Substitutions in a nanobody against a Bdellovibrionales OB-fold protein

Our target is an OB-fold nucleic acid binding domain-containing protein from unclassified Bdellovibrionales.

Target sequence: MKASKLNVVTGILSPISWNTNNEVVEYSVYTDKDEDILLKGKNLDSNFRFFKNQKVKVSGNFLSSSSDLRVFQASRIEKSDDTV

Starting nanobody, numbered sequentially along the chain: DVQLVESGGGLVQPGGSLRLSCAASGRTFGLLLSGWFRQAPGKEREFVVAIFNDGRTYDAVSLEGRFTISRDNAKNTVYLQINSLRPEDTAVYYCASGELEILPDGTQRLIKTYWGQGTLVTVSS

A model of the two together, with the target as the first chain:
Amino acid sequence: MKASKLNVVTGILSPISWNTNNEVVEYSVYTDKDEDILLKGKNLDSNFRFFKNQKVKVSGNFLSSSSDLRVFQASRIEKSDDTV
Amino acid sequence: DVQLVESGGGLVQPGGSLRLSCAASGRTFGLLLSGWFRQAPGKEREFVVAIFNDGRTYDAVSLEGRFTISRDNAKNTVYLQINSLRPEDTAVYYCASGELEILPDGTQRLIKTYWGQGTLVTVSS
Repeated sequence: MKASKLNVVTGILSPISWNTNNEVVEYSVYTDKDEDILLKGKNLDSNFRFFKNQKVKVSGNFLSSSSDLRVFQASRIEKSDDTV
Repeated sequence: DVQLVESGGGLVQPGGSLRLSCAASGRTFGLLLSGWFRQAPGKEREFVVAIFNDGRTYDAVSLEGRFTISRDNAKNTVYLQINSLRPEDTAVYYCASGELEILPDGTQRLIKTYWGQGTLVTVSS
């Protein structure tokens, strides 16, 4: 409660779902282990569009989910340096 | 299981053109999104272009329209036409295909990505 214990996931911010009008509605972080981690975070829609297809560092927490994908509640997204 | 096989890579001169192919085989039901990525030596893999089964396309803005994706759904094959090749386009090019599930509201969500082995494109004078 006093200290936030945020996880960090790094990878390419990628569209992962599309509605019937072919608009992107969900994003993932695609990691170097070939995994899509589904992102939640409604207040981050503009950040998702801005960082689309870029390497990002996402801070947040994993959620329990019954889906095939791990789900990550994003709190912050920032561009990651891809030169290393 | 799904297998993707790229072909068409090779050595080309600057200014030239090349067409890459990616044939999908195996359990291809639900592969509604396909695309190309590339990885230059020492760099992270980067997105190039993608196409949905209905023909809509997305491309990386930085590629200035030199990369055109198309698909032949009857052959489960996706093509990448690369024009006006430059030395900086030298990379291993990877085909990828996405298996989508359809959610109750009609939304399509990517649940699995399949990757090809890569094909090397070398651009040198």

Every structure and outcome here is computed rather than measured.

1. We begin in CDR2 with Y58I, which is predicted to bind on par with the starting design, our first baseline. Tyr58 has no stable contact, while isoleucine rests against the target's Trp18. That extra hydrophobic contact apparently adds little, so we keep tyrosine.

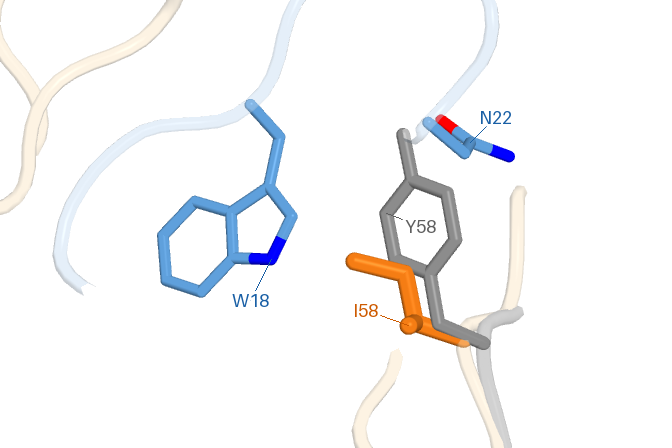
Y58I near target Trp18 and Asn22, with the old binder overlaid on the new pose, the old side chain gray, the new orange and target residues blue. Throughout, dashed lines are the polar contacts of just the one model drawn; the discussion ignores those that don't recur across predictions.

2. Next come L100I and Q108R in CDR3, and the predicted direction for binding is upward. Residue 100 only grazes target Trp18 either way. Arg108 keeps glutamine's backbone-to-backbone hydrogen bond with Trp18 and adds a hydrogen bond to target Asn22. Its longer reach may help, though this variant cannot separate the two substitutions. Both enter the baseline.

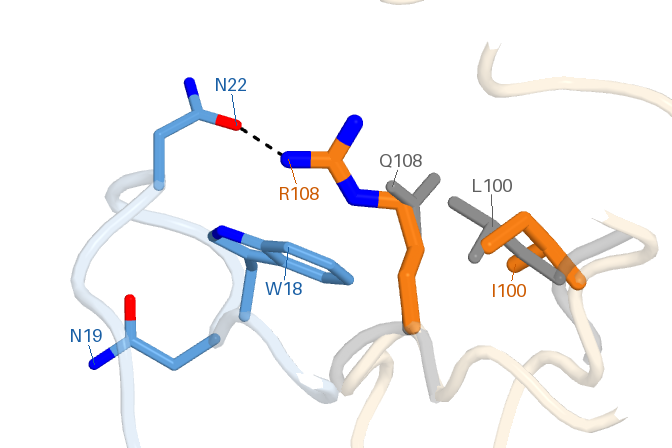
Q108R and L100I with target Trp18, Asn19 and Asn22.

3. Taken alone, I100V is expected to bind less tightly than the baseline. Valine, one carbon smaller, loses the light touch on target Trp18, although binder Arg108 gains a hydrogen bond to the backbone of target Asn19. Bulk at this position may matter, and Ile100 stays.

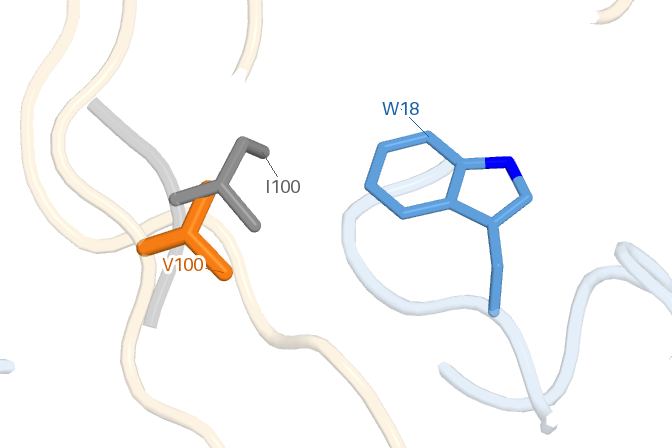
I100V beside target Trp18.

4. Given L110P in CDR3, the model expects greatly diminished binding. Leu110 packs against target Ile16, and their backbones share a hydrogen bond; with proline, no reliable pose emerges. Proline lacks an amide hydrogen and constrains the chain, so it probably disrupts pairing with this target strand. We discard it.

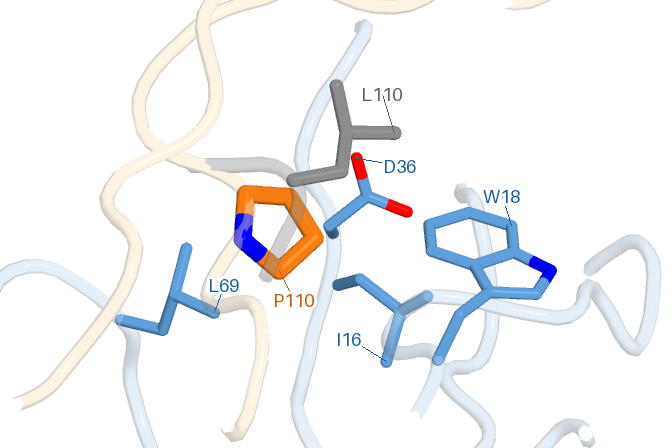
L110P overlaid on the earlier pose, with target Ile16, Trp18, Asp36 and Leu69.

5. Grafting R108N onto the baseline sharply loosens its predicted grip. The backbone bond to target Trp18 survives, but the hydrogen bond to Asn22 disappears. Asparagine is polar too, yet presumably too short to span that gap, so we keep arginine.

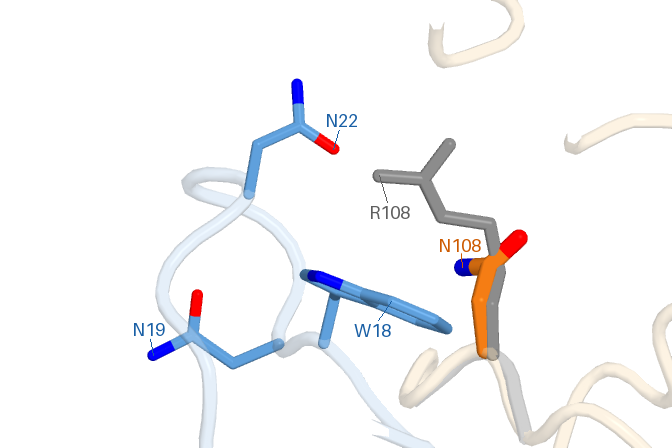
R108N with target Trp18, Asn19 and Asn22.

6. The E101R variant, in CDR3, is expected to match the baseline. Glu101 sits near the like charge of target Asp68, and arginine makes a salt bridge there instead. Binder Ile111 also meets Asp68, while binder Tyr58 gains contacts with target Pro15 and Lys52. These contacts don't explain the unchanged result, and Glu101 remains.

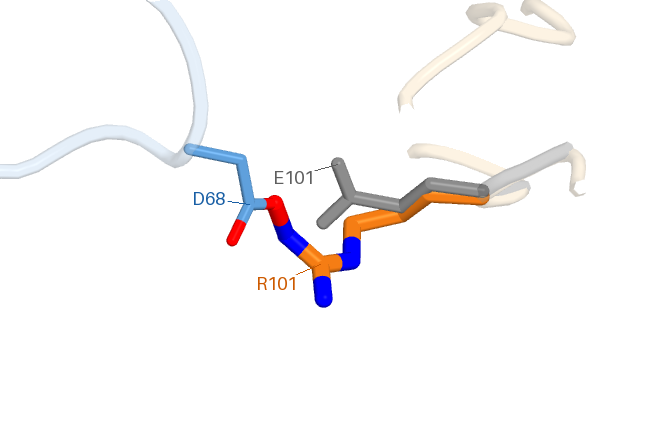
E101R beside target Asp68.

7. For R109K, also in CDR3, predicted binding heads steeply downward. Lysine preserves both the packing against target Ser17 and the salt bridge to Glu26, and avoids arginine's closeness to the positive Lys40. But the pose shifts: binder Trp115 stops packing against target Tyr30, while binder Leu110 picks up target Trp18. Arginine's broad guanidinium group may set a geometry that charge alone cannot, so we retain it.

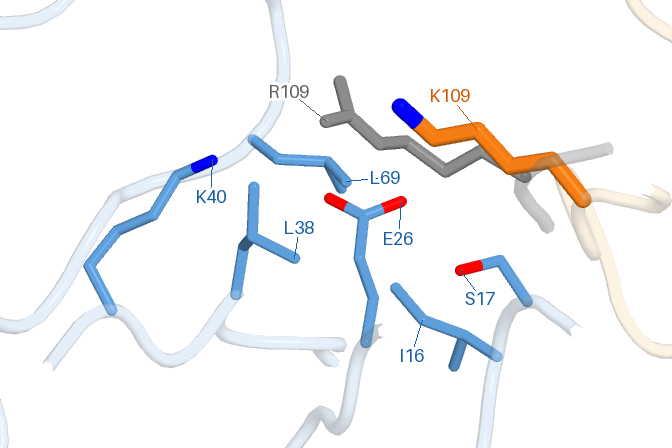
R109K among target Ile16, Ser17, Glu26, Leu38, Lys40 and Leu69.

8. Taken together, I100V and R109I are predicted to bind far less tightly than the baseline. The model cannot place this binder with confidence. Isoleucine cannot replace arginine's salt bridge to target Glu26, a plausible cause, but valine already carries a cost on its own. We take neither.

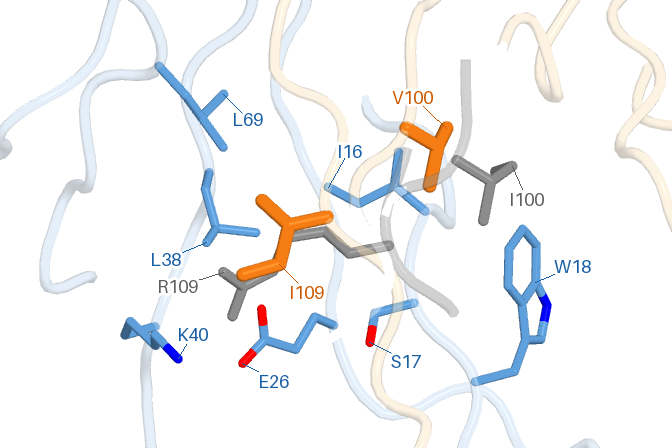
R109I and I100V with target residues including Ser17, Trp18, Glu26 and Lys40.

9. Given D54Q in CDR2 along with R109H, the model expects much poorer binding. Again there is no dependable pose. Asp54 has no lasting target contact to lose, whereas histidine, shorter than arginine and mostly neutral, seems a poor partner for target Glu26. Either substitution could contribute, and both are dropped.

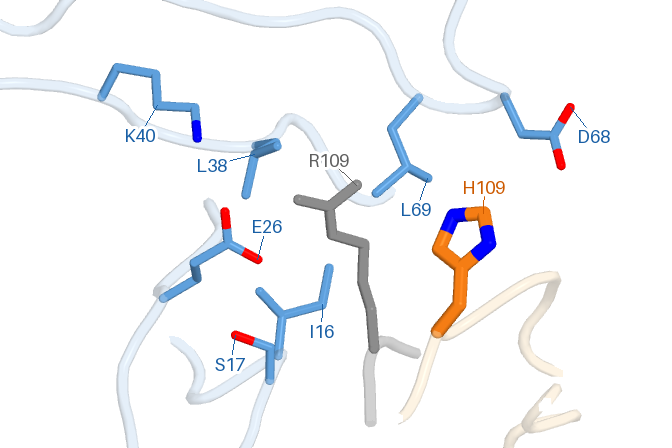
R109H overlaid on the earlier pose, with target residues including Ser17, Glu26 and Lys40.

10. Putting D105L into the baseline's CDR3 leaves its predicted grip about the same. Aspartate and leucine both merely brush target Thr20, which may be why losing the charge matters so little. Binder Arg108 gains its bond to the backbone of target Asn19, without evident benefit. Asp105 stays.

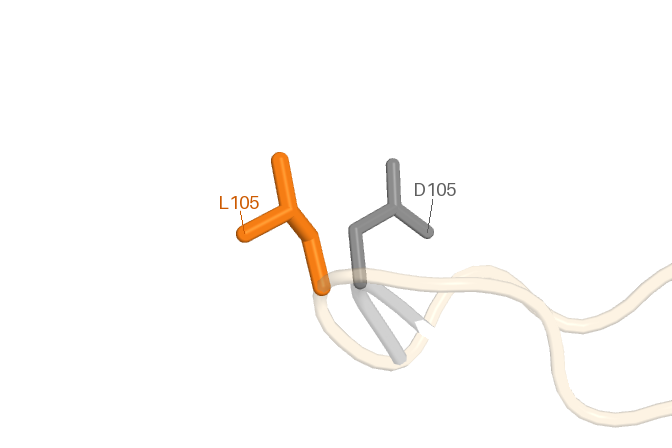
D105L, with no target residue close enough to draw.

11. The R56H variant, in CDR2, is predicted to bind more strongly than the baseline. Both side chains lie against target Asn22. Elsewhere, binder Tyr58 settles against target Pro15, and binder Arg108 bonds to the backbone of target Asn19. The compact ring may accommodate its neighbors better, but both new contacts also occur in variants that bring no gain, so the cause is uncertain. We carry His56 forward.

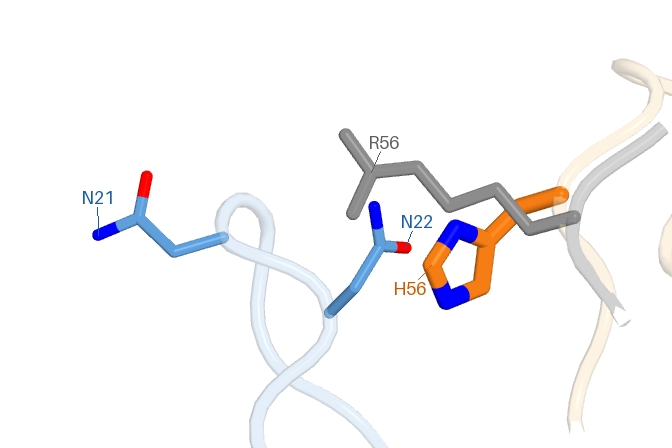
R56H with target Asn21 and Asn22.

12. With R108Q, a return to the starting residue, the predicted direction is downward. Glutamine holds the backbone bond to target Trp18 but loses the bonds to Asn19 and Asn22. This isolates position 108 and, like the asparagine variant, suggests that arginine's reach is useful. Arg108 remains.

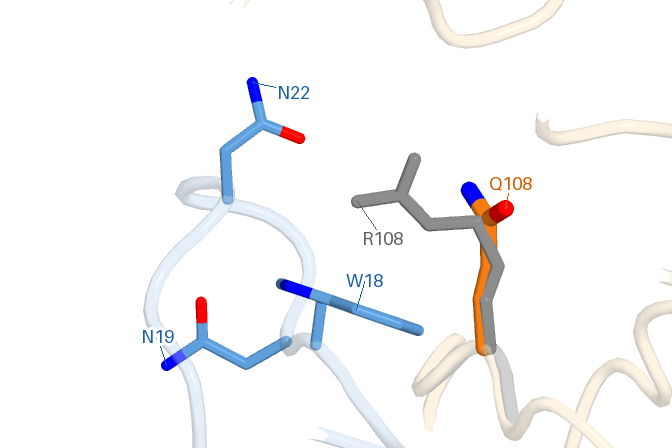
R108Q with target Trp18, Asn19 and Asn22.

13. On its own, T113V in CDR3 is expected to bind far less tightly. Threonine's faint contact with target Asp36 vanishes, and binder Tyr58 moves from target Pro15 to Trp18. Valine is similar in size, so the missing hydroxyl may matter, although these contacts hardly explain so large a loss. We keep threonine.

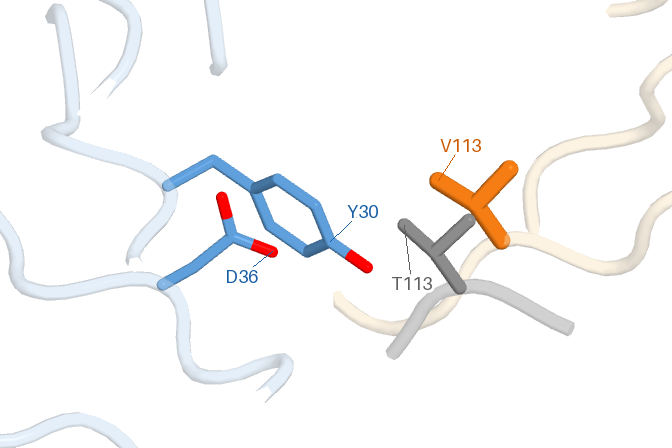
T113V with target Tyr30 and Asp36.

14. Given L110K, the model expects improved binding. Lysine gives up leucine's packing against target Ile16 but keeps the backbone hydrogen bond, and it forms a salt bridge with target Asp36. Recalling proline, we can infer that this side chain can change profitably provided the backbone pairing survives. Lys110 joins the baseline.

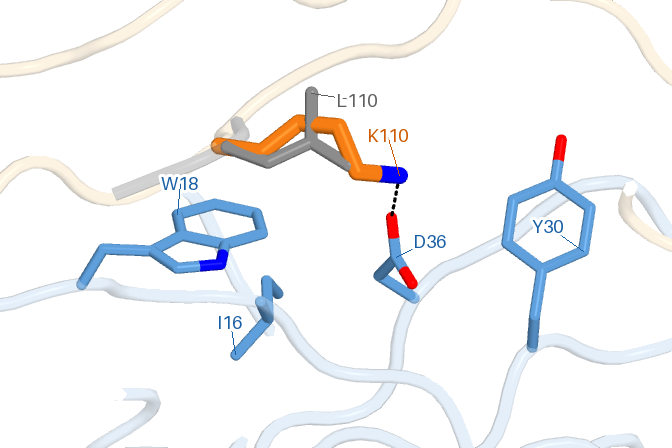
L110K with target Ile16, Trp18, Tyr30 and Asp36.

15. Grafting D54T onto this baseline greatly weakens its modelled grip. Neither residue contacts the target consistently, yet the salt bridge between the binder's framework Arg45 and target Asp34 is lost. An indirect effect through CDR2's shape is possible, though the contacts do not establish it. Asp54 stays.

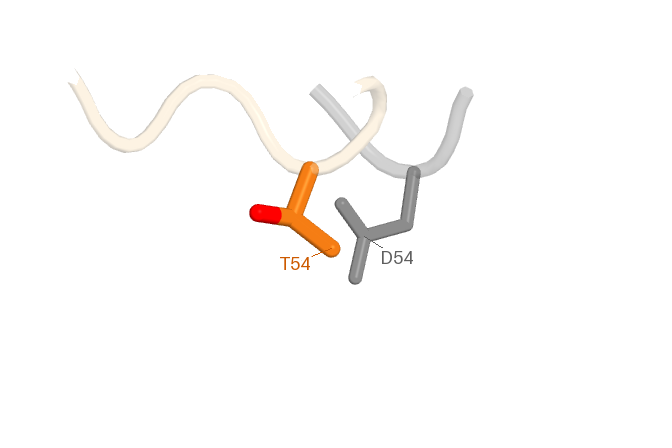
D54T, with no target residue near enough to show.

16. The E101R variant, now on a baseline containing His56 and Lys110, is predicted to bind about equally well. Once more, a salt bridge replaces the like-charge pairing with target Asp68. Perhaps water screens these charges enough that their sign matters little. We leave glutamate in place.

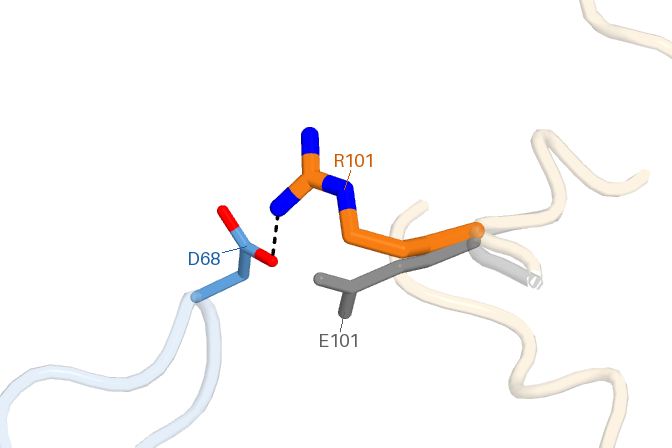
E101R with target Asp68.

17. For D105L with G106Q in CDR3, predicted binding falls steeply. Both original residues skim target Thr20, and Gly106 also brushes Trp18; the variant has no convincing pose. Since D105L alone is neutral on an earlier baseline, suspicion falls on replacing glycine, whose small size and flexibility the loop may need. Neither substitution is kept.

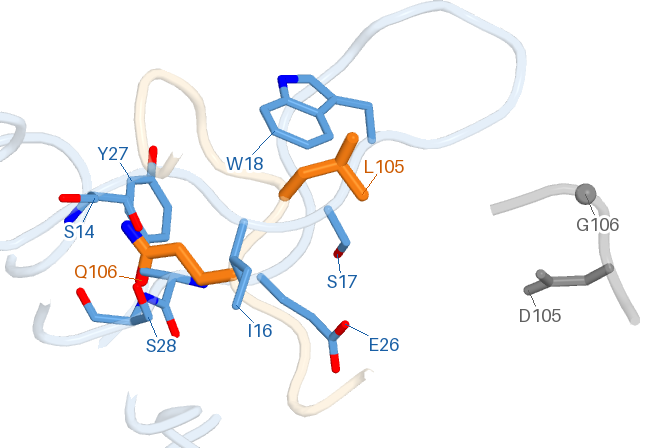
G106Q and D105L overlaid on the earlier pose, with target residues including Ile16, Ser17, Trp18 and Glu26.

The best design overall carries R56H, L100I, Q108R and L110K. It is predicted to bind far better than the start, with a confidently modelled interface.

Final sequence: DVQLVESGGGLVQPGGSLRLSCAASGRTFGLLLSGWFRQAPGKEREFVVAIFNDGHTYDAVSLEGRFTISRDNAKNTVYLQINSLRPEDTAVYYCASGEIEILPDGTRRKIKTYWGQGTLVTVSS

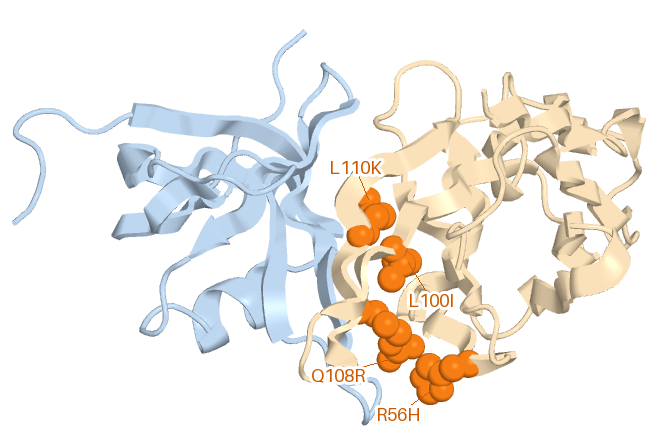
The final complex, with the target pale blue, the binder pale orange and side chains that differ from the start as orange spheres.

So what does this target want? The predictions favor a CDR3 whose backbone, at positions 108 and 110, pairs with the target strand at Trp18 and Ile16. Long, positive side chains suit that stretch: Arg108 reaches target Asn19 and Asn22, Arg109 meets Glu26, and Lys110 meets Asp36.

Around this core, the favored design sets hydrophobic Leu33, Phe52 and Tyr58 against target Trp18, with Ile100 retained, and His56 against target Asn22. Binder Thr113 and Trp115 cover target Tyr30, while framework Glu44 and Arg45 form salt bridges with target Lys55 and Asp34.

The predictions argue against proline at 110, shorter side chains at 100 or 108, and replacing Arg109, even with lysine. They also favor preserving the binder's Asp54, Thr113 and probably Gly106, however modest their contacts look, and they give no clear reward for an extra salt bridge to target Asp68.